Designing a minibinder against Escherichia coli O157:H7 YbdF

The target is the uncharacterized protein YbdF from Escherichia coli O157:H7.

Target sequence: MDKQSLHETAKRLALELPFVELCWPFGPEFDVFKIGGKIFMLSSELRGVPFINLKSDPQKSLLNQQIYPSIKPGYHMNKKHWISVYPGEEISEALLRDLINDSWNLVVDGLAKRDQKRVRPG

Starting binder: GKEELKKRLKEIKKRAKKYIKENNIEKLLELADEMIEFADDLKGYVAEYQIKFFKNALKYIKKQLKKKLTKKEKKKIFDSLLDLMDIIMEILND

Predicted structure:
């Protein structure tokens, strides 16, 4: 995944998920993606380098950081529960989709049960 | 220490929720200023770039609160303030 593609690909994949809201709670430089009112993805730049923040299971987070050089502890976020995904050849669209879907599901799992049923129809 | 900071943030968030319920913009602006000062007290516990992020986000939220807003627009800004407090708390809970 190159620098020019990371944000657009992540945005497309996130918006394919049910009931996702794109907003700018911290200013125009931070695209923030919410499910059930909770953040599951944030995209921005660090000194011109794009990155995507995603919620992750702490054990999966540590494993992914060992396997993928472009996956690091969450920038601006809690480092135990969040990862940052940077551009890198090893970051395929399929991997990015899996990471985004995992984040969405983790955040949904933390919602009240009535809200979980609302965003997971069927 | 960190435990004192967590207690202060929990108290601030409690007041934020009260002022949101009351639609008290003036108190929320004062609370945002209190949060900016609180962000400076994170020095030594949270990275400097994170403190800059929190302060800039709070300044942006203050600017939005000063505008003439619909009820829906206010709700989004109120949620932004609570989101930021939750991010800070999560970092402090490490």

Every structure and effect described here comes from computational prediction, and none has been confirmed by experiment.

1. What happens when the starting binder takes two mutations in helix 4, Asp83 to Ser and Ile91 to Val? Result: the pair is expected to enhance affinity, and this candidate becomes the current lead. Ser83 trades a salt bridge with target Lys34 for a hydrogen bond and gives up packing against target Phe26 and Ile39, while the smaller Val91 still rests on target Met77. Binder Gln50, Asp86 and Asp94 gain contacts with target His76, Lys38 and Asn78, respectively. This comparison alone cannot credit either mutation.

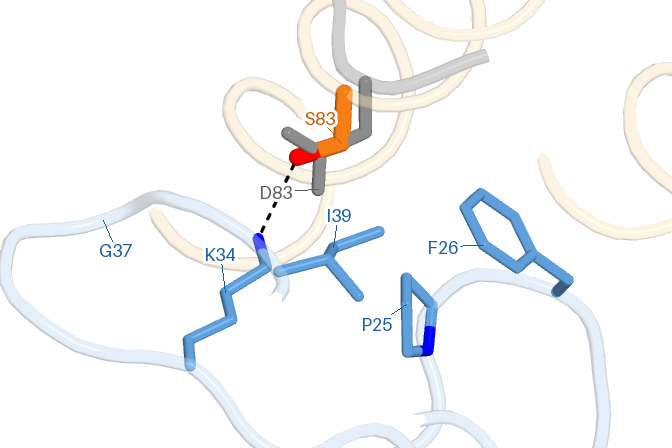
Binder Asp83 to Ser, with the old side chain in gray, the new one in orange, and target residues including Phe26, Lys34 and Ile39 in blue. Each close-up shows one of several predicted models, with close polar atoms joined by dashes; some don't hold up in repeat predictions, and the text doesn't count them.

2. How does the lead respond to Gln50 to Tyr in helix 3? Result: the mutation is predicted to be severely damaging. Gln50 lies against target His76, whereas with tyrosine the binder cannot be placed reliably. The site may lack room for a rigid ring.

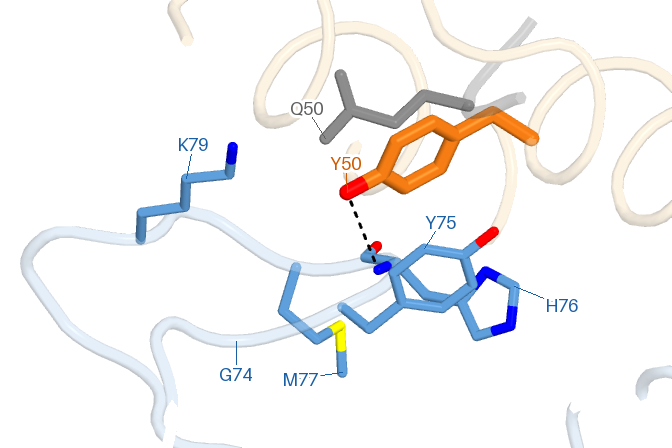
Binder Gln50 to Tyr, near target Tyr75, His76 and Met77.

3. What does Lys43 to Arg do in a binder loop? Result: the predicted effect is neutral, and the lead keeps Lys43. Both side chains are positively charged, and neither makes lasting contact with the target.

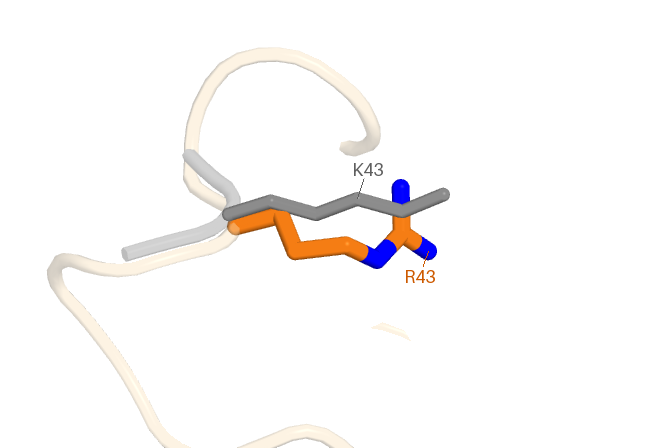
Binder Lys43 to Arg, with no target residue close enough to draw.

4. What follows from pairing Ile61 to Ser in helix 3 with Asp94 to Thr at the binder's tip? Result: affinity is expected to fall sharply. In the lead, Ile61 only grazes target Pro25, while Asp94 hydrogen bonds to target Asn78 and the backbone of target Lys79. The candidate has no dependable binding position. Losing those bonds or weakening the binder's hydrophobic core could be responsible.

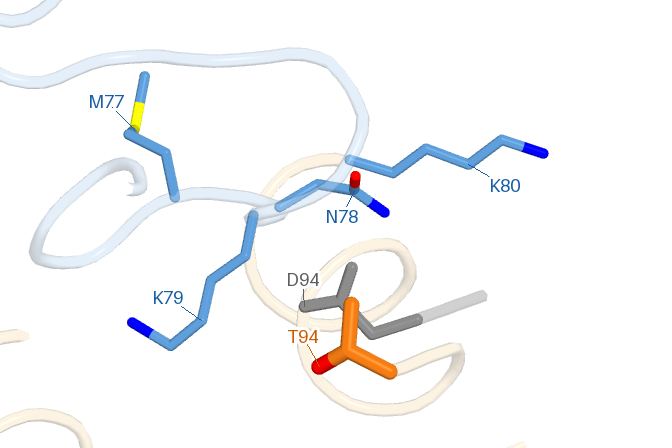
Binder Asp94 to Thr, beside target Asn78, Lys79 and Lys80.

5. How do Asp79 to Glu and Val91 to Thr fare together in binder helix 4? Result: the predicted effect is strongly negative. Binder residue 79 hardly reaches target Lys34 in either form. Thr91 only brushes target Met77, where valine packs, and binder Gln50 loses its contact with target His76. A polar hydroxyl plausibly suits this greasy spot poorly, though the two mutations are not separated.

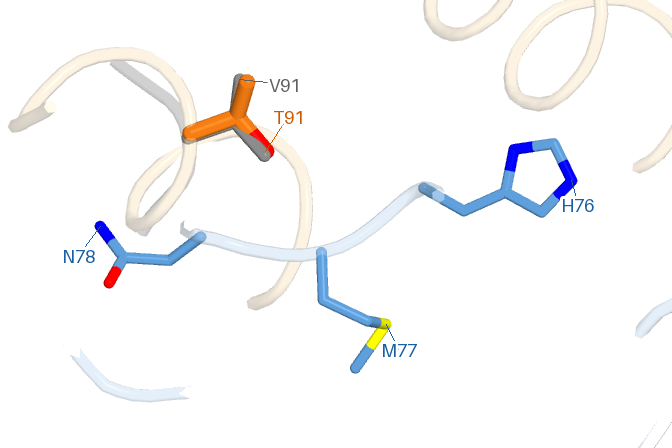
Binder Val91 to Thr, with target His76, Met77 and Asn78.

6. What if the binder takes Tyr49 to Asn in helix 3 and Ser80 to Gly in helix 4? Result: the pair is expected to reduce affinity. Tyr49 packs against target Tyr75 and His76 and hydrogen bonds to target Lys79, whereas Asn49 packs and bonds only with Tyr75. Gly80 retains little of serine's contact with target Pro25. A new contact between binder Ser83 and target Ile39 apparently does not compensate.

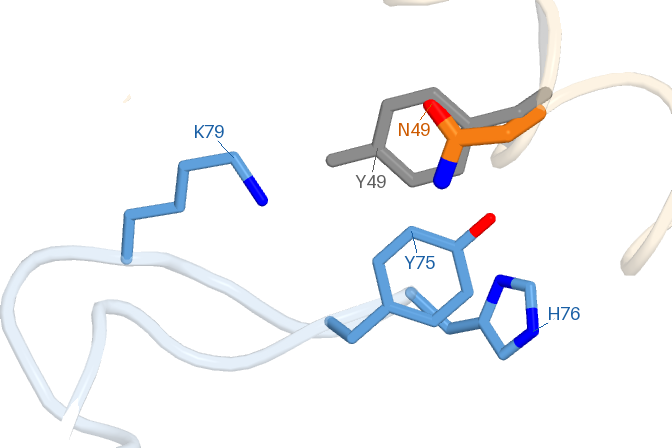
Binder Tyr49 to Asn, facing target Tyr75, His76 and Lys79.

7. What if Tyr49 to Thr accompanies Ser80 to Gly? Result: the predicted effect is again negative. Thr49 scarcely meets target Tyr75 and His76, and Gly80 only skims target Pro25 and Phe26, although binder Ile87 and Asp94 gain contacts. Both this candidate and the previous one remove a ring and put a flexible glycine in a helix, so either change could explain the decline.

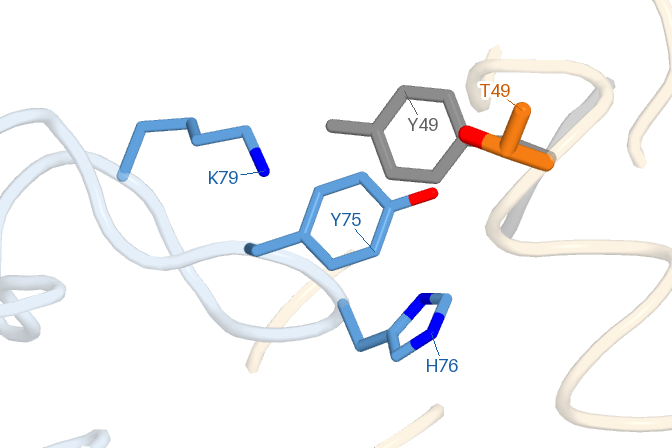
Binder Tyr49 to Thr, facing target Tyr75, His76 and Lys79.

8. What is the effect of Asp94 to Glu at the binder's last residue? Result: it is predicted to be tolerated, with no clear gain, and Asp94 stays. The longer glutamate gives up the hydrogen bonds to target Asn78 and Lys79 and leans on Lys79 instead, while binder Ile87 picks up target Ile39. Those particular bonds therefore seem replaceable.

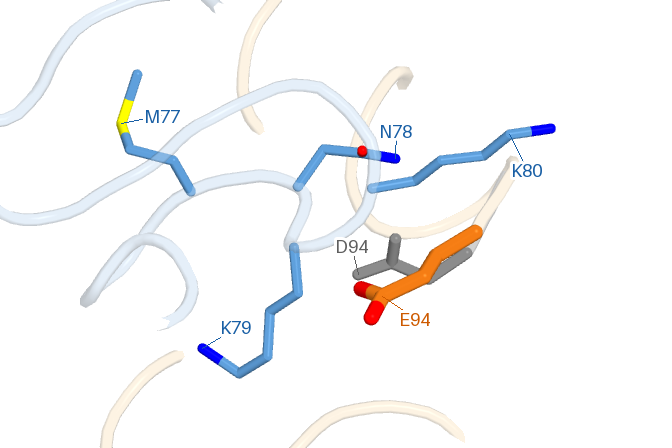
Binder Asp94 to Glu, beside target Asn78, Lys79 and Lys80.

9. How does the binder fare with Gln50 to Leu in helix 3 and Leu84 to Ile in helix 4? Result: the combination is expected to reduce affinity greatly. The original residues sit against target His76 and Phe26, respectively, and no trustworthy complex emerges once they change. Lost polarity at position 50 or altered branching at position 84 could be the cause.

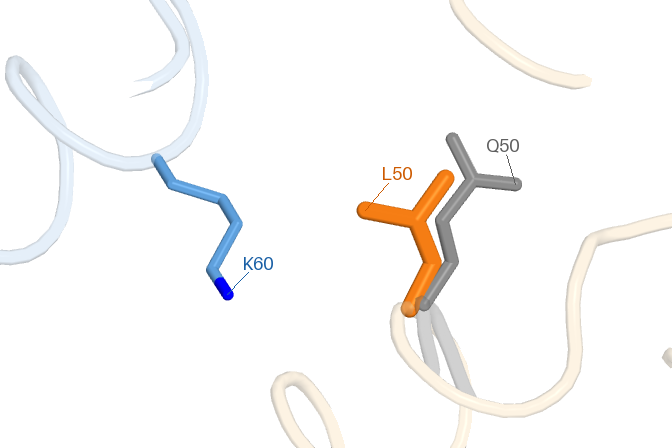
Binder Gln50 to Leu, with the old binder overlaid on the new pose and target Lys60 drawn.

10. What comes of Lys7 to Gln in binder helix 1 together with Ser83 to Asp in helix 4? Result: the predicted effect is slightly positive, and both mutations enter the current lead. Residue 7 has no stable target contact in either form. Asp83 recovers its salt bridge with target Lys34 and its packing against target Phe26 and Ile39, while binder Asp86 loses its bridge to target Lys38. That trade may explain why the gain is small.

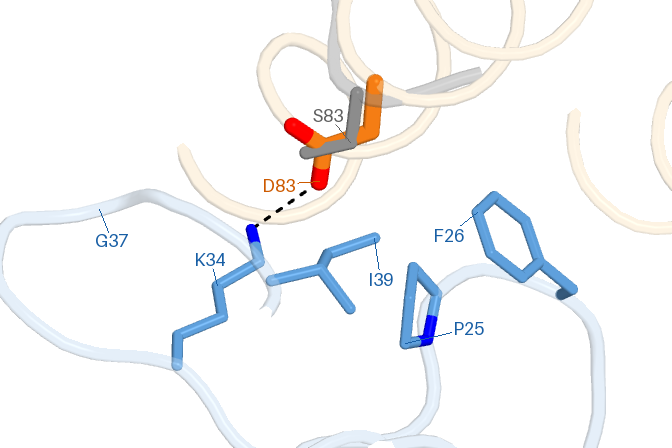
Binder Ser83 to Asp, near target Phe26, Lys34 and Ile39.

11. What does Gln50 to Phe do in helix 3 of this lead? Result: it is predicted to be highly damaging. Glutamine fits against target His76, but phenylalanine leaves the binder's placement uncertain. Since tyrosine behaves alike, the trouble probably lies in adding the ring or losing the amide, rather than in tyrosine's hydroxyl.

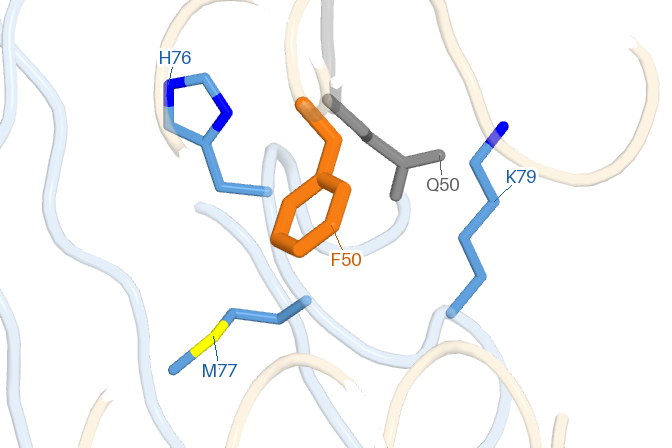
Binder Gln50 to Phe, near target His76, Met77 and Lys79.

12. What happens with Tyr49 to Trp in binder helix 3 plus Asp83 to Tyr in helix 4? Result: a large loss of affinity is expected. In the lead, these positions engage target Tyr75 and His76 on one side and target Phe26, Lys34 and Ile39 on the other. The candidate yields no reliable arrangement. Both replacements add bulk and one removes the charge paired with Lys34, so either may be at fault.

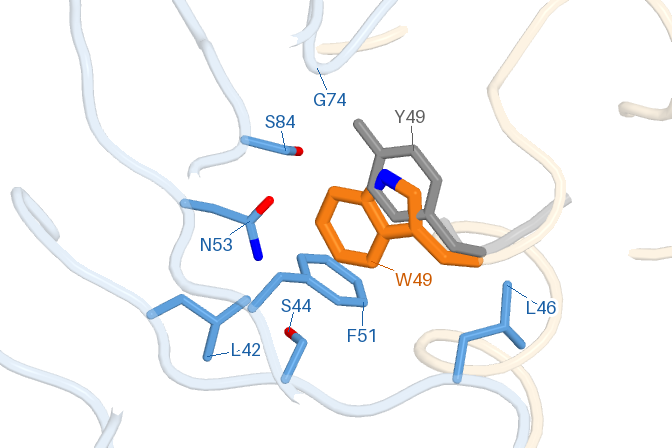
Binder Tyr49 to Trp, with the old binder overlaid on the new pose and target residues including Leu42, Phe51 and Asn53 drawn.

13. What does returning Gln7 to Lys do in binder helix 1? Result: predicted affinity is essentially unchanged, and the lead keeps Gln7. Neither residue holds a target contact, and the neutral outcome points to Asp83 as the likelier source of the slight gain in candidate 10. This candidate also differs from the start only by Ile91 to Val, suggesting that valine accounts for the gain in candidate 1.

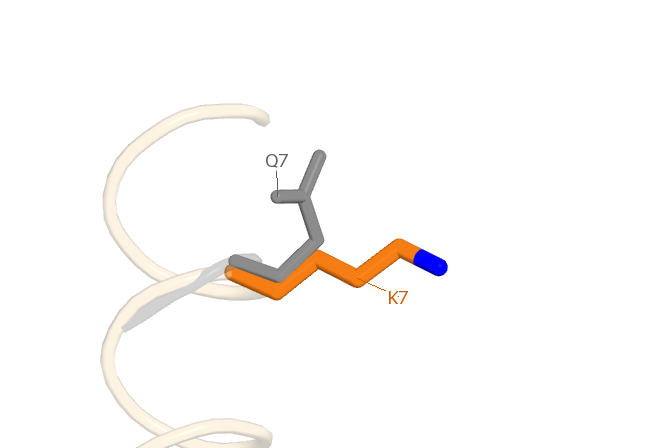
Binder Gln7 to Lys, with no target residue close enough to draw.

14. How do Gln50 to His in binder helix 3 and Ile87 to Val in helix 4 perform together? Result: the predicted effect is strongly negative. His50 keeps the packing against target His76 and adds a hydrogen bond to it, and Val87 still meets target Phe26 and Met77. Binder Tyr60 loses target Pro25 and binder Asp94 loses its bond to target Asn78, but binder Asp86, Glu90 and Val91 gain contacts. These mixed changes do not explain so large a drop.

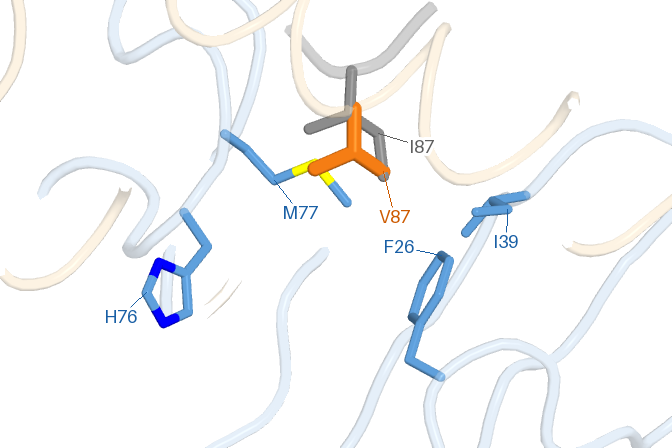
Binder Ile87 to Val, among target Phe26, Ile39, His76 and Met77.

15. What is the effect of Tyr49 to His in binder helix 3? Result: it is predicted to be advantageous, and this candidate becomes the current lead. Histidine preserves the packing against target Tyr75 and His76 and hydrogen bonds to His76 in place of target Lys79. Binder Gln50 also gains a bond to that histidine's backbone. The compact polar ring may let both binder residues settle more closely against this target loop.

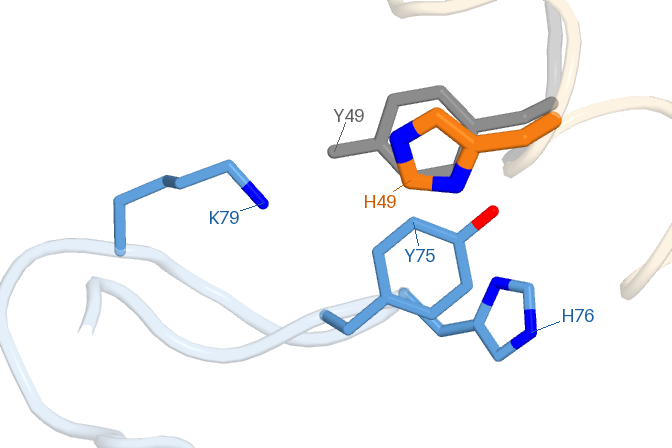
Binder Tyr49 to His, facing target Tyr75, His76 and Lys79.

The best design overall is candidate 15, which carries Lys7 to Gln, Tyr49 to His and Ile91 to Val. Its interface is modelled with confidence, and its predicted binding is far better than that of the starting binder.

Final binder: GKEELKQRLKEIKKRAKKYIKENNIEKLLELADEMIEFADDLKGYVAEHQIKFFKNALKYIKKQLKKKLTKKEKKKIFDSLLDLMDIIMEVLND

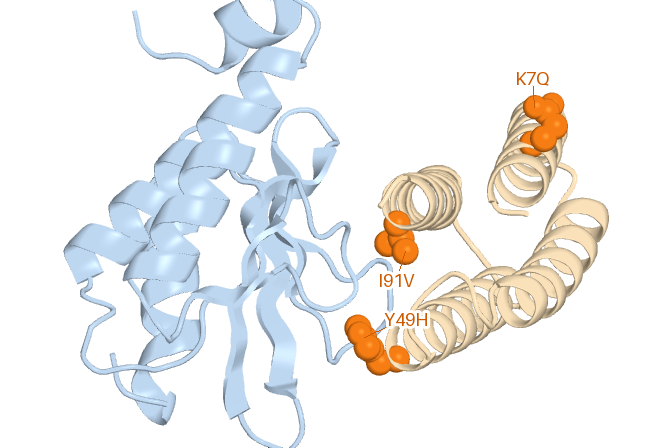
The final complex, with the target in pale blue, the binder in pale orange, and side chains that differ from the start as orange spheres.

The predictions favor a binder whose helices 3 and 4 cover two target loops, one around Phe26 and one from Tyr75 to Lys79. Hydrophobic binder residues Phe53, Ala57, Tyr60, Leu84 and Ile87 surround target Phe26, and binder Glu90 hydrogen bonds to target Asn78 and Trp82, although none of these positions is varied alone.

On the binder, the favored side chains are a small polar ring at 49, glutamine at 50 against target His76, and a compact hydrophobic valine at 91 against target Met77. Aspartate at 83, opposite target Lys34, appears slightly preferable to serine. Position 94 accepts either acidic residue, and positions 7 and 43 are indifferent to the swaps tried.

The clearest thing to avoid is a large aromatic at binder position 50. The predictions also disfavor leucine or histidine there, asparagine, threonine or tryptophan at 49, glycine at 80, tyrosine at 83 and threonine at 91 or 94, but each of those warnings rests on paired mutations.